Binding this site on phosphoribosylglycinamide formyltransferase from the Terrabacteria group means satisfying several kinds of chemistry at once. Its helices and loops place nonpolar side chains, which favor burial, beside charged groups and exposed backbone, which need polar partners if they are to give up water.

Target sequence: MSVRTSIKTLLLQENMTLTELAKIATETTGKQYTVDSLSRKLQNETMKFNEAEMLIKCIGYKINFEKTDKF

The starting binder is an antibody Fv: VH: QVQLVQSGSEVKKPGASVKVSCKASGYIFGDSRISWVRQAPGQGLEWMGWIKPSNGATKYGNNLQGRVTVTTDTSTATAYMEVRSLTSDDTAVYYCARISFFDLKDNFDVWGQGTLVTVSS VL: DVVMTQSPLSLPVTLGQPASISCRSSQSSVFPGIVAPNNWFQQRPGQSPRRLIYKDDIRDSGVPDRFSGSGSGTTFTLKISRVEAEDVGIYYCMQNVLGPLTFGQGTKVEIK

Here is the predicted structure of the unmutated complex.
């Protein structure tokens, strides 16, 4: 599952637009986010992990790491 | 100060409808969602649905879809919840609550005082 | 639908002693490793619910520091370090996963 698909699916489930996500992300980080900049990052799959984690938190979720059972 | 003030208690007969109001103050009404939750006597909390005042989008709980309609009047900063075709099983306290959009991005930070709806059989 | 299962459903406690309430979600999200945070609410007798903890572990304004929350995966815990008489009531967990908001069944805390 790609970062693009994950974020788009969460936005749909929360009924949150890219415009709203951009507004929340701008207010949370102090960096300018726009619909165009987010759309390009999601389309090109160029997003770094820290930025993806920040956006997932802006949608109302968090990333939970679980240890894989190797034995 | 953020407040949600609900309309007064109501007594209804089976088959009637009820419409409960929830007036918001102390914040920009379009910046959050209003959710409705009910609690039958001695029972837990049951989510009924929410409305997003900025665009009118709604989502409903599975058990009540079809009988419940939520609406808003942005000019008065008021949310409404209507339950049609009431039965005695709809006797409950009905709460509105805010789903915060900014600052907290969180759910149910402010609750209304509750509205008792009694459906006499 | 997501099911939130609380344990225990009834919790008699002695004043001054700790209390712990568990909540488990049947589902975390559509994606492994992406989870919705949990909230905790208190409902004192005859009152509206009041938010205690949000985003798993953040106390709401005015909530005493004897309340704490934690979460890992689909399991969430509310702890009261020293129960006081004013803590009597019903406690609910709630998670917003896959659209519908879902409350646990409630845990009734009472002084024995």
């Amino acid at each position: 599952m790609s970062v693009r698909t994950s974020i788009k699916t969460l936005l749909l489930q929360e009924n949150m637009t890219l415009t709203e996500l951009a507004k929340i992300a701008t207010e949370t980080t102090g960096k300018q986010y726009t619909v165009d900049s987010l759309s390009r990052k999601l389309q090109n799959e160029t997003m770094k992990f820290n930025e993806a984690e920040m956006l997932i938190k802006c949608i109302g979720y968090k990333i939970n790491f679980e240890k894989t059972d190797k034995f | 100060q953020v407040q949600l003030v609900q309309s007064g208690s109501e007594v209804k007969k089976p088959g009637a409808s009820v419409k409960v109001s929830c007036k918001a103050s102390g914040y920009i009404f379009g910046d959050s969602r209003i959710s409705w939750v009910r609690q039958a006597p001695g029972q837990g909390l049951e989510w009924m649905g929410w409305i997003k005042p900025s665009n009118g989008a709604t989502k409903y709980g599975n058990n009540l879809q079809g009988r419940v309609t939520v609406t808003t009047d942005t000019s008065t900063a008021t949310a409404y919840m209507e339950v049609r075709s009431l039965t005695s099983d709809d006797t409950a306290v009905y709460y509105c609550a805010r789903i915060s959009f900014f600052d907290l991005k969180d759910n149910f930070d402010v609750w209304g005082q509750g509205t008792l709806v009694t459906v006499s059989s | 639908d997501v099911v939130m299962t609380q344990s225990p459903l009834s919790l008699p406690v002695t004043l001054g002693q700790p209390a712990s309430i568990s909540c488990r979600s049947s589902q975390s999200s559509v994606f492994p490793g992406i989870v919705a945070p949990n909230n905790w609410f208190q409902q004192r007798p005859g009152q509206s619910p009041r938010r205690l903890i949000y985003k798993d572990d953040i106390r709401d304004s005015g909530v005493p520091d004897r309340f704490s929350g934690s979460g890992s995966g689909t399991t969430f815990t509310l702890k009261i370090s020293r129960v006081e008489a004013e803590d009597v009531g019903i406690y609910y967990c709630m998670q917003n996963v896959l659209g519908p908001l879902t409350f646990g069944q409630g845990t009734k805390v009472e002084i024995k």

All structures and binding effects described here are computed predictions, and none is measured. Binder residues are marked HC (heavy chain) or LC (light chain), and unmarked residues belong to the target. Numbering is sequential along each chain, without an antibody numbering scheme.

At the start, LC CDR1 lies against Leu10, Ile56 and Tyr61 and forms backbone hydrogen bonds with Lys62 and Asn64. Salt bridges join HC Lys52 to Glu20 and LC Asp56 to Lys62. Each design is built on and compared with the parent, meaning the best design so far.

Design 1 combines HC alanine 57 to asparagine, LC phenylalanine 31 to leucine and LC proline 37 to phenylalanine, and computed binding goes up. Where the proline only grazes Gly60 and Tyr61, LC Phe37 rests against both, reaches Lys57 and Lys62, and forms a backbone hydrogen bond with Gly60. LC Leu31 keeps its predecessor's partners, and HC Asn57 remains at the fringe of Asn15. The contacts point to LC Phe37, although this design cannot separate the mutations. All three carry forward.

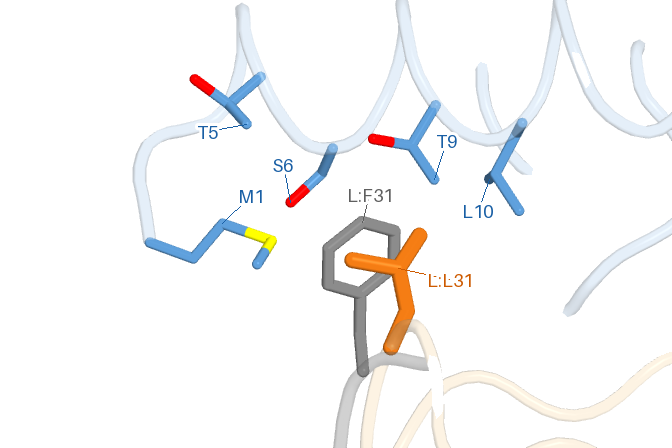
LC phenylalanine 31 to leucine near Met1, Ser6, Thr9 and Leu10, with the old side chain gray, the new one orange and target residues blue. In every panel, a dashed line is a polar contact in that particular model; the description keeps to bonds found in a majority of the models.

With LC valine 35 to threonine in design 2, computed binding is essentially unchanged. The backbone hydrogen bond to Lys62 persists, while packing against that residue gives way to a hydrogen bond with Asn64. The exchange appears roughly even, and the parent stays.

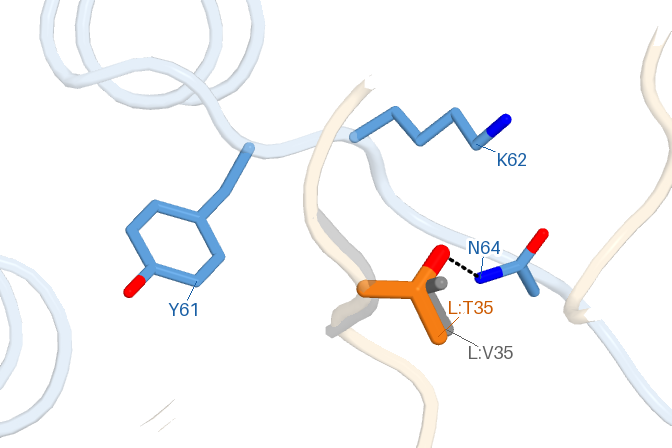
LC valine 35 to threonine beside Tyr61, Lys62 and Asn64.

Design 3 carries HC phenylalanine 102 to arginine, LC isoleucine 34 to lysine and LC valine 35 to phenylalanine, and is expected to be a much weaker binder. In the parent, HC Phe102 meets Lys23, LC Ile34 meets Leu10 and Tyr61, and LC Val35 meets Lys62. The variant cannot be placed reliably on the target. Burying a lysine among nonpolar residues is one plausible cause, but any of the three mutations could contribute.

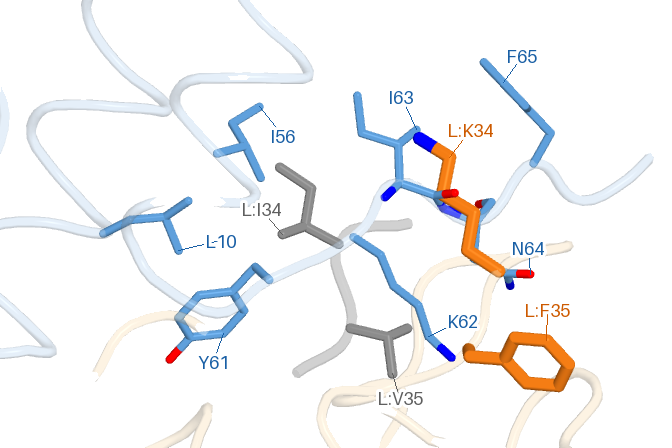
LC isoleucine 34 to lysine and valine 35 to phenylalanine, overlaid on the parent's pose near Leu10, Ile56, Tyr61 and Lys62.

Design 4 changes LC glycine 33 to aspartate, and computed binding goes down sharply. The glycine pairs its backbone with that of Asn64, whereas the variant yields no dependable complex. The loop may need glycine's conformational freedom, or lack room for a charged side chain.

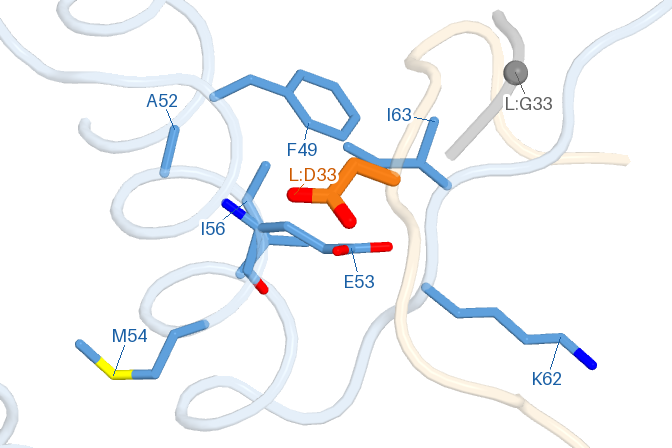
LC glycine 33 to aspartate, overlaid on the parent's pose near Glu53, Ile56, Lys62 and Ile63.

LC leucine 98 to phenylalanine, in design 5, is expected to give a stronger binder. The leucine contacts Glu14, whereas the ring settles against Leu10, Gln13 and Tyr61, with a backbone hydrogen bond to Tyr61. LC Val30 also reaches Tyr61, while LC Val97 loses its packing there and HC Leu104 leaves Gly60. The larger aromatic side chain probably covers this nonpolar patch more fully. This design becomes the parent.

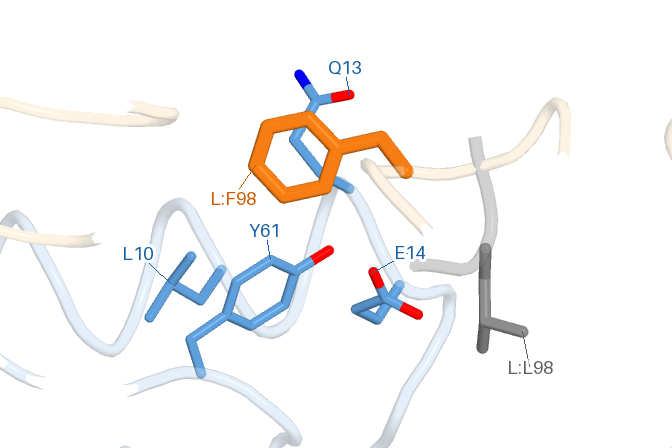
LC leucine 98 to phenylalanine among Leu10, Gln13, Glu14 and Tyr61, with the old binder overlaid on the new pose.

Design 6 returns LC phenylalanine 37 to proline, and computed binding goes down steeply. Close packing along Gly60, Tyr61 and Lys62 dwindles to marginal contact, and LC Phe98 loses its Leu10 contact and its hydrogen bond to Tyr61. This isolated reversal supports a substantial role for LC Phe37 in the current parent.

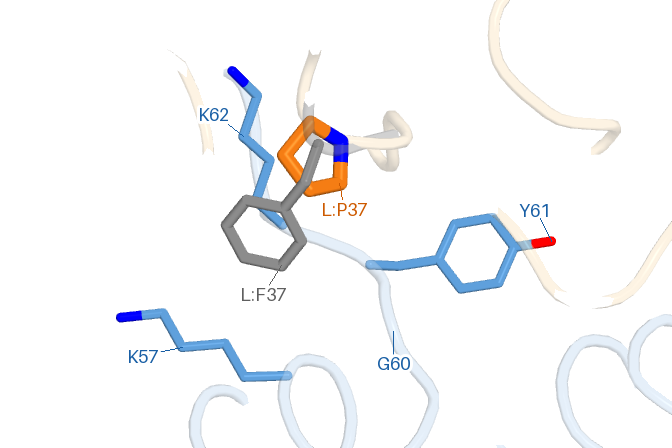
LC phenylalanine 37 to proline beside Lys57, Gly60, Tyr61 and Lys62.

Pairing HC lysine 52 to tyrosine with LC aspartate 56 to glycine, design 7 is expected to be a far weaker binder. The mutations remove the charges that pair with Glu20 and Lys62, along with the lysine's hydrogen bond to the Asn15 backbone. No trustworthy arrangement emerges. Losing the salt bridges is a likely cause, though their separate contributions are unknown.

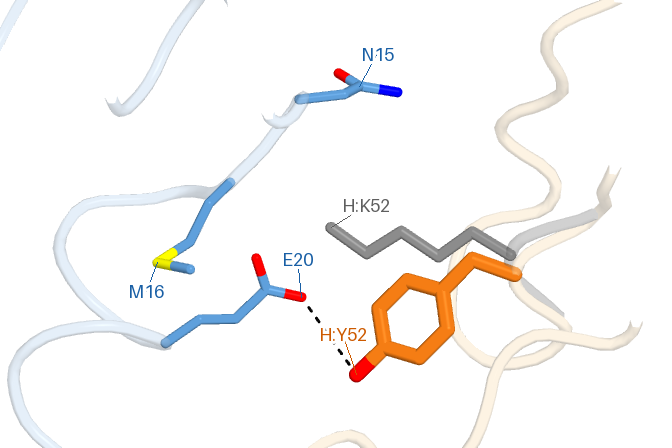
HC lysine 52 to tyrosine near Asn15, Met16 and Glu20.

In design 8, LC phenylalanine 37 to glutamine sends computed binding down. Glutamine still lies along Gly60, Tyr61 and Lys62 and adds a backbone hydrogen bond with Gly60. However, LC Val30 leaves Tyr61, and LC Phe98 loses the same contacts as in design 6. A flexible polar chain seems to replace the ring only partly, though at less cost than proline.

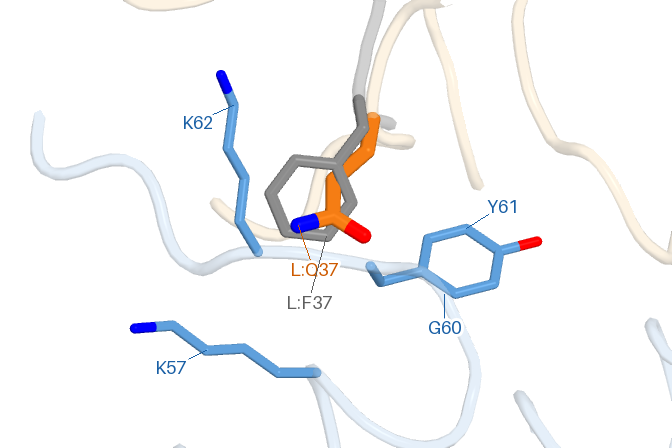
LC phenylalanine 37 to glutamine beside Lys57, Gly60, Tyr61 and Lys62.

Design 9 joins HC arginine 33 to glutamate with LC phenylalanine 37 to leucine, and computed binding goes down markedly. The arginine donates hydrogen bonds to the backbone of Glu14 and Asn15, while glutamate finds no lasting partner and may be repelled by Glu14. LC Leu37 retains the ring's neighbors, but LC Val30 loses Tyr61. Either mutation, or both, could be responsible.

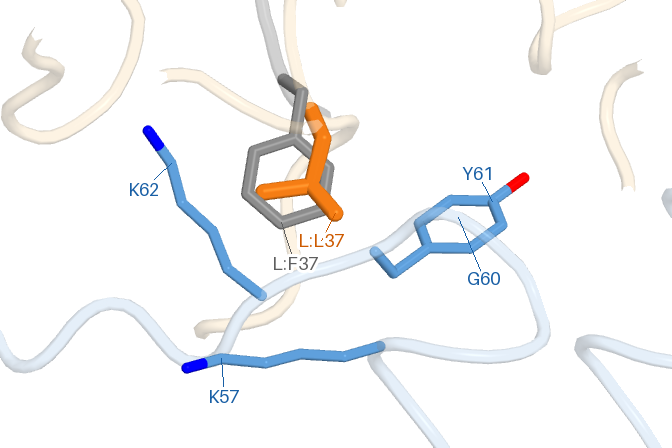
LC phenylalanine 37 to leucine beside Lys57, Gly60, Tyr61 and Lys62.

Design 10 introduces HC arginine 33 to leucine, HC asparagine 57 to threonine and HC aspartate 103 to proline, and computed binding holds about level. Leucine gives up the arginine's hydrogen bonds, threonine keeps a hydrogen bond to Asn15, and proline removes a negative charge near Glu27. Relief of that repulsion may offset the losses. The parent is retained.

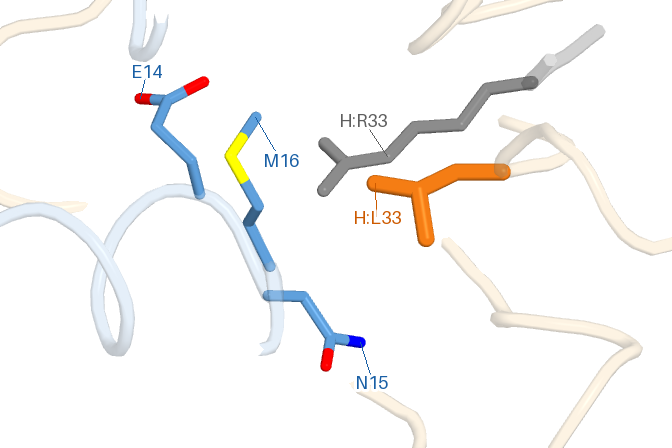
HC arginine 33 to leucine near Glu14, Asn15 and Met16.

With LC isoleucine 34 to arginine, design 11 is expected to be a much weaker binder. Isoleucine nestles among Leu10, Ile56 and Tyr61, and the variant has no well-defined placement. As with the lysine in design 3, a long charged side chain appears poorly suited to these nonpolar surroundings.

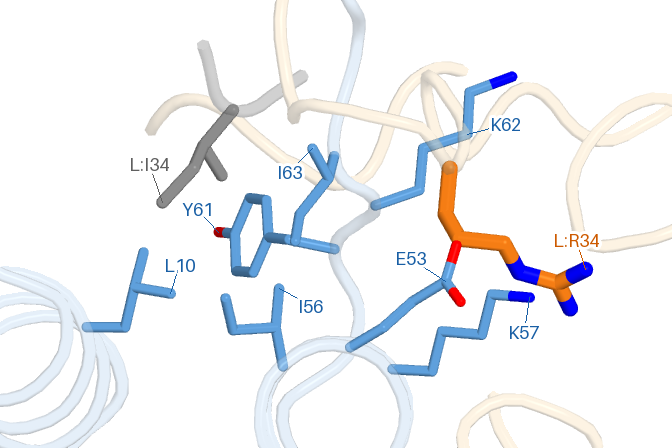
LC isoleucine 34 to arginine, overlaid on the parent's pose near Leu10, Ile56 and Tyr61.

Design 12 repeats LC valine 35 to threonine, now alongside LC Phe98, and computed binding goes up. Both residues bond to the Lys62 backbone and lie against Lys62 and Asn64, while HC Arg33 loses its hydrogen bond to Asn15. These contacts do not explain the gain, but the contrast with design 2 suggests that the surrounding sequence matters. LC Thr35 enters the parent.

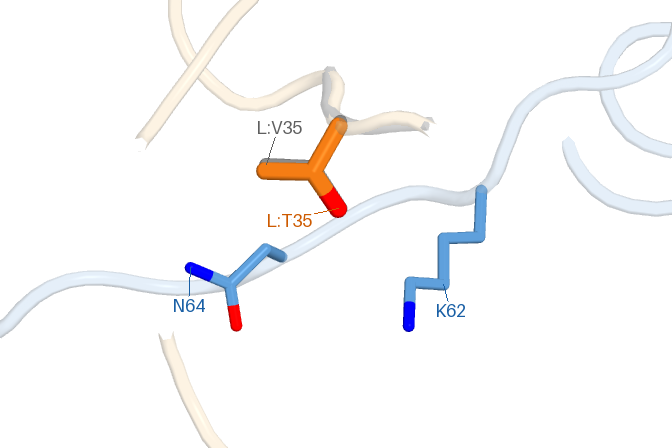
LC valine 35 to threonine beside Lys62 and Asn64.

For LC alanine 36 to proline, design 13, computed binding goes down. Either residue contacts Tyr61, but the interface adjusts elsewhere. Hydrogen bonds to Asn64 appear, while HC Leu104 leaves Ile24 and LC Phe98 leaves Leu10. Proline's constrained backbone may alter how the binder sits.

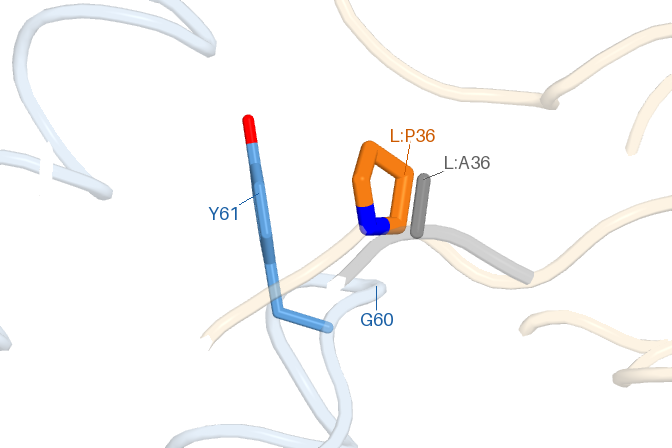
LC alanine 36 to proline near Gly60 and Tyr61.

Design 14 combines HC aspartate 103 to serine with LC threonine 35 to alanine and is expected to be a stronger binder. The aspartate has no consistent target partner, whereas serine contacts Cys58 and makes a backbone hydrogen bond to Thr28. LC Ala35 preserves the threonine's contacts, and Glu14 gains a hydrogen bond from LC Asn96 while losing contact with LC Phe98. A neutral residue may sit more easily near Glu27, but neither mutation is tested alone. Both carry forward.

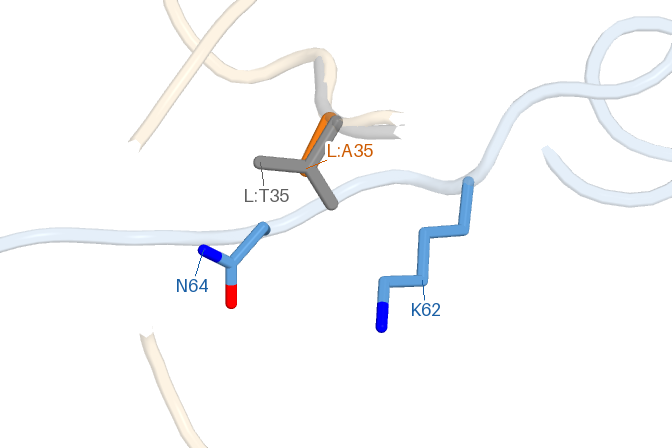
LC threonine 35 to alanine beside Lys62 and Asn64.

HC leucine 104 to serine, in design 15, drives computed binding sharply down. Leucine rests on Ile24, whereas serine only brushes Glu27, and LC Phe98 also loses its packing against Leu10 and Tyr61. The hydrophobic HC contact may therefore help position both chains.

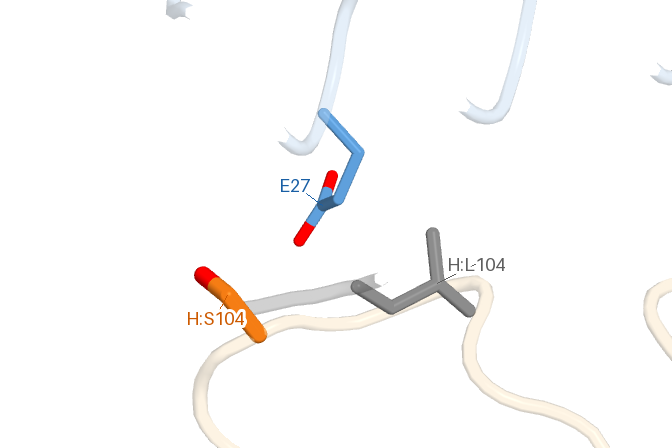
HC leucine 104 to serine near Glu27, with the old binder overlaid on the new pose.

Design 16, with LC valine 97 to leucine, is expected to be a far weaker binder. Valine makes only glancing contact with Tyr61, yet the variant's position on the target becomes uncertain. Target contacts offer little explanation, although the longer side chain might disturb the loop carrying LC Phe98.

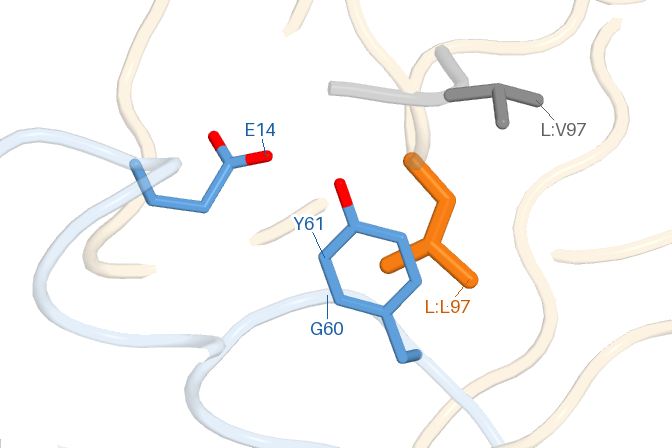
LC valine 97 to leucine, overlaid on the parent's pose near Glu14, Gly60 and Tyr61.

Design 17 applies LC alanine 36 to proline to the current parent, and computed binding goes down steeply. Proline keeps the Tyr61 contact and adds a backbone hydrogen bond to Lys62, but the binder shifts. Despite some new contacts, HC Arg33 loses its salt bridge with Glu14, and HC Asn55 and HC Asn57 lose their contacts with Asn15. As in design 13, the cost seems to arise away from the mutation.

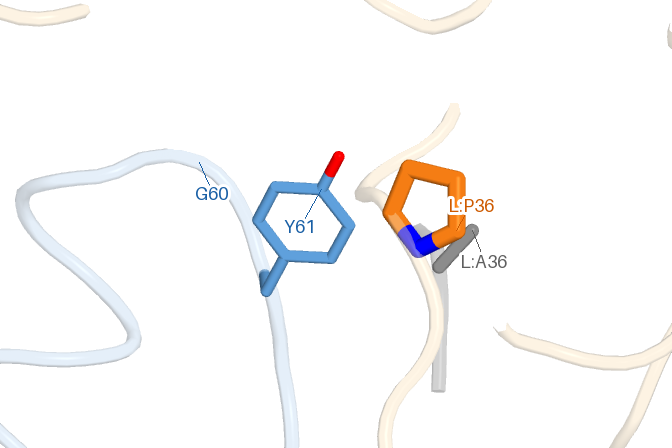
LC alanine 36 to proline beside Gly60 and Tyr61.

Together, HC leucine 104 to serine and LC alanine 36 to proline are expected to make design 18 a much weaker binder. Packing on Ile24 gives way to a faint contact with Thr28, while proline stays against Tyr61. LC Phe37 gains a backbone hydrogen bond with Gly60, but HC Asn55, LC Val30 and LC Pro32 lose contacts. Each mutation is unfavorable alone, and combining them brings no rescue.

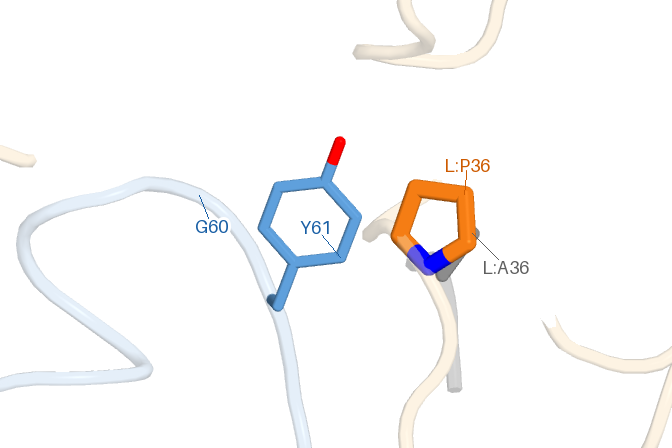
LC alanine 36 to proline in design 18, with Gly60 and Tyr61.

Design 14 is the best overall and is expected to be a far stronger binder than the starting Fv, with a confidently predicted interface. It differs from the start by HC Asn57, HC Ser103, LC Leu31, LC Ala35, LC Phe37 and LC Phe98.

Its sequence is: VH: QVQLVQSGSEVKKPGASVKVSCKASGYIFGDSRISWVRQAPGQGLEWMGWIKPSNGNTKYGNNLQGRVTVTTDTSTATAYMEVRSLTSDDTAVYYCARISFFSLKDNFDVWGQGTLVTVSS VL: DVVMTQSPLSLPVTLGQPASISCRSSQSSVLPGIAAFNNWFQQRPGQSPRRLIYKDDIRDSGVPDRFSGSGSGTTFTLKISRVEAEDVGIYYCMQNVFGPLTFGQGTKVEIK

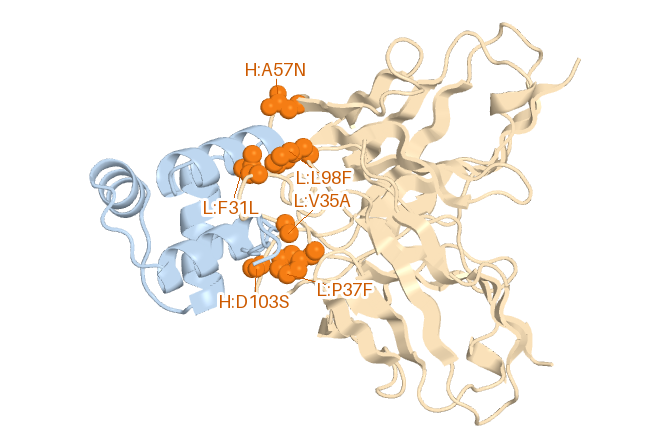
The whole final complex, with the target pale blue, the binder pale orange and side chains that differ from the start shown as orange spheres.

The predictions favor a binder that covers Leu10, Tyr61 and their neighbors with nonpolar side chains: isoleucine at LC 34 and aromatic rings at LC 37 and LC 98. A second hydrophobic contact comes from HC Leu104 on Ile24, accompanied by HC Phe102. LC Gly33 and LC 35 pair with the backbone of Asn64 and Lys62, and a compact residue such as alanine or threonine suits LC 35. Around these contacts, the favored design keeps the salt bridges from HC Lys52 to Glu20 and LC Asp56 to Lys62, and has a neutral serine at HC 103. HC Arg33 pairs with Glu14, although leucine is tolerated there in one combination.

The predictions disfavor positive charge at LC 34, aspartate at LC 33, proline at LC 36 or LC 37, glutamine at LC 37, leucine at LC 97 and serine at HC 104. They also weigh against removing the charges at HC 52 and LC 56 together.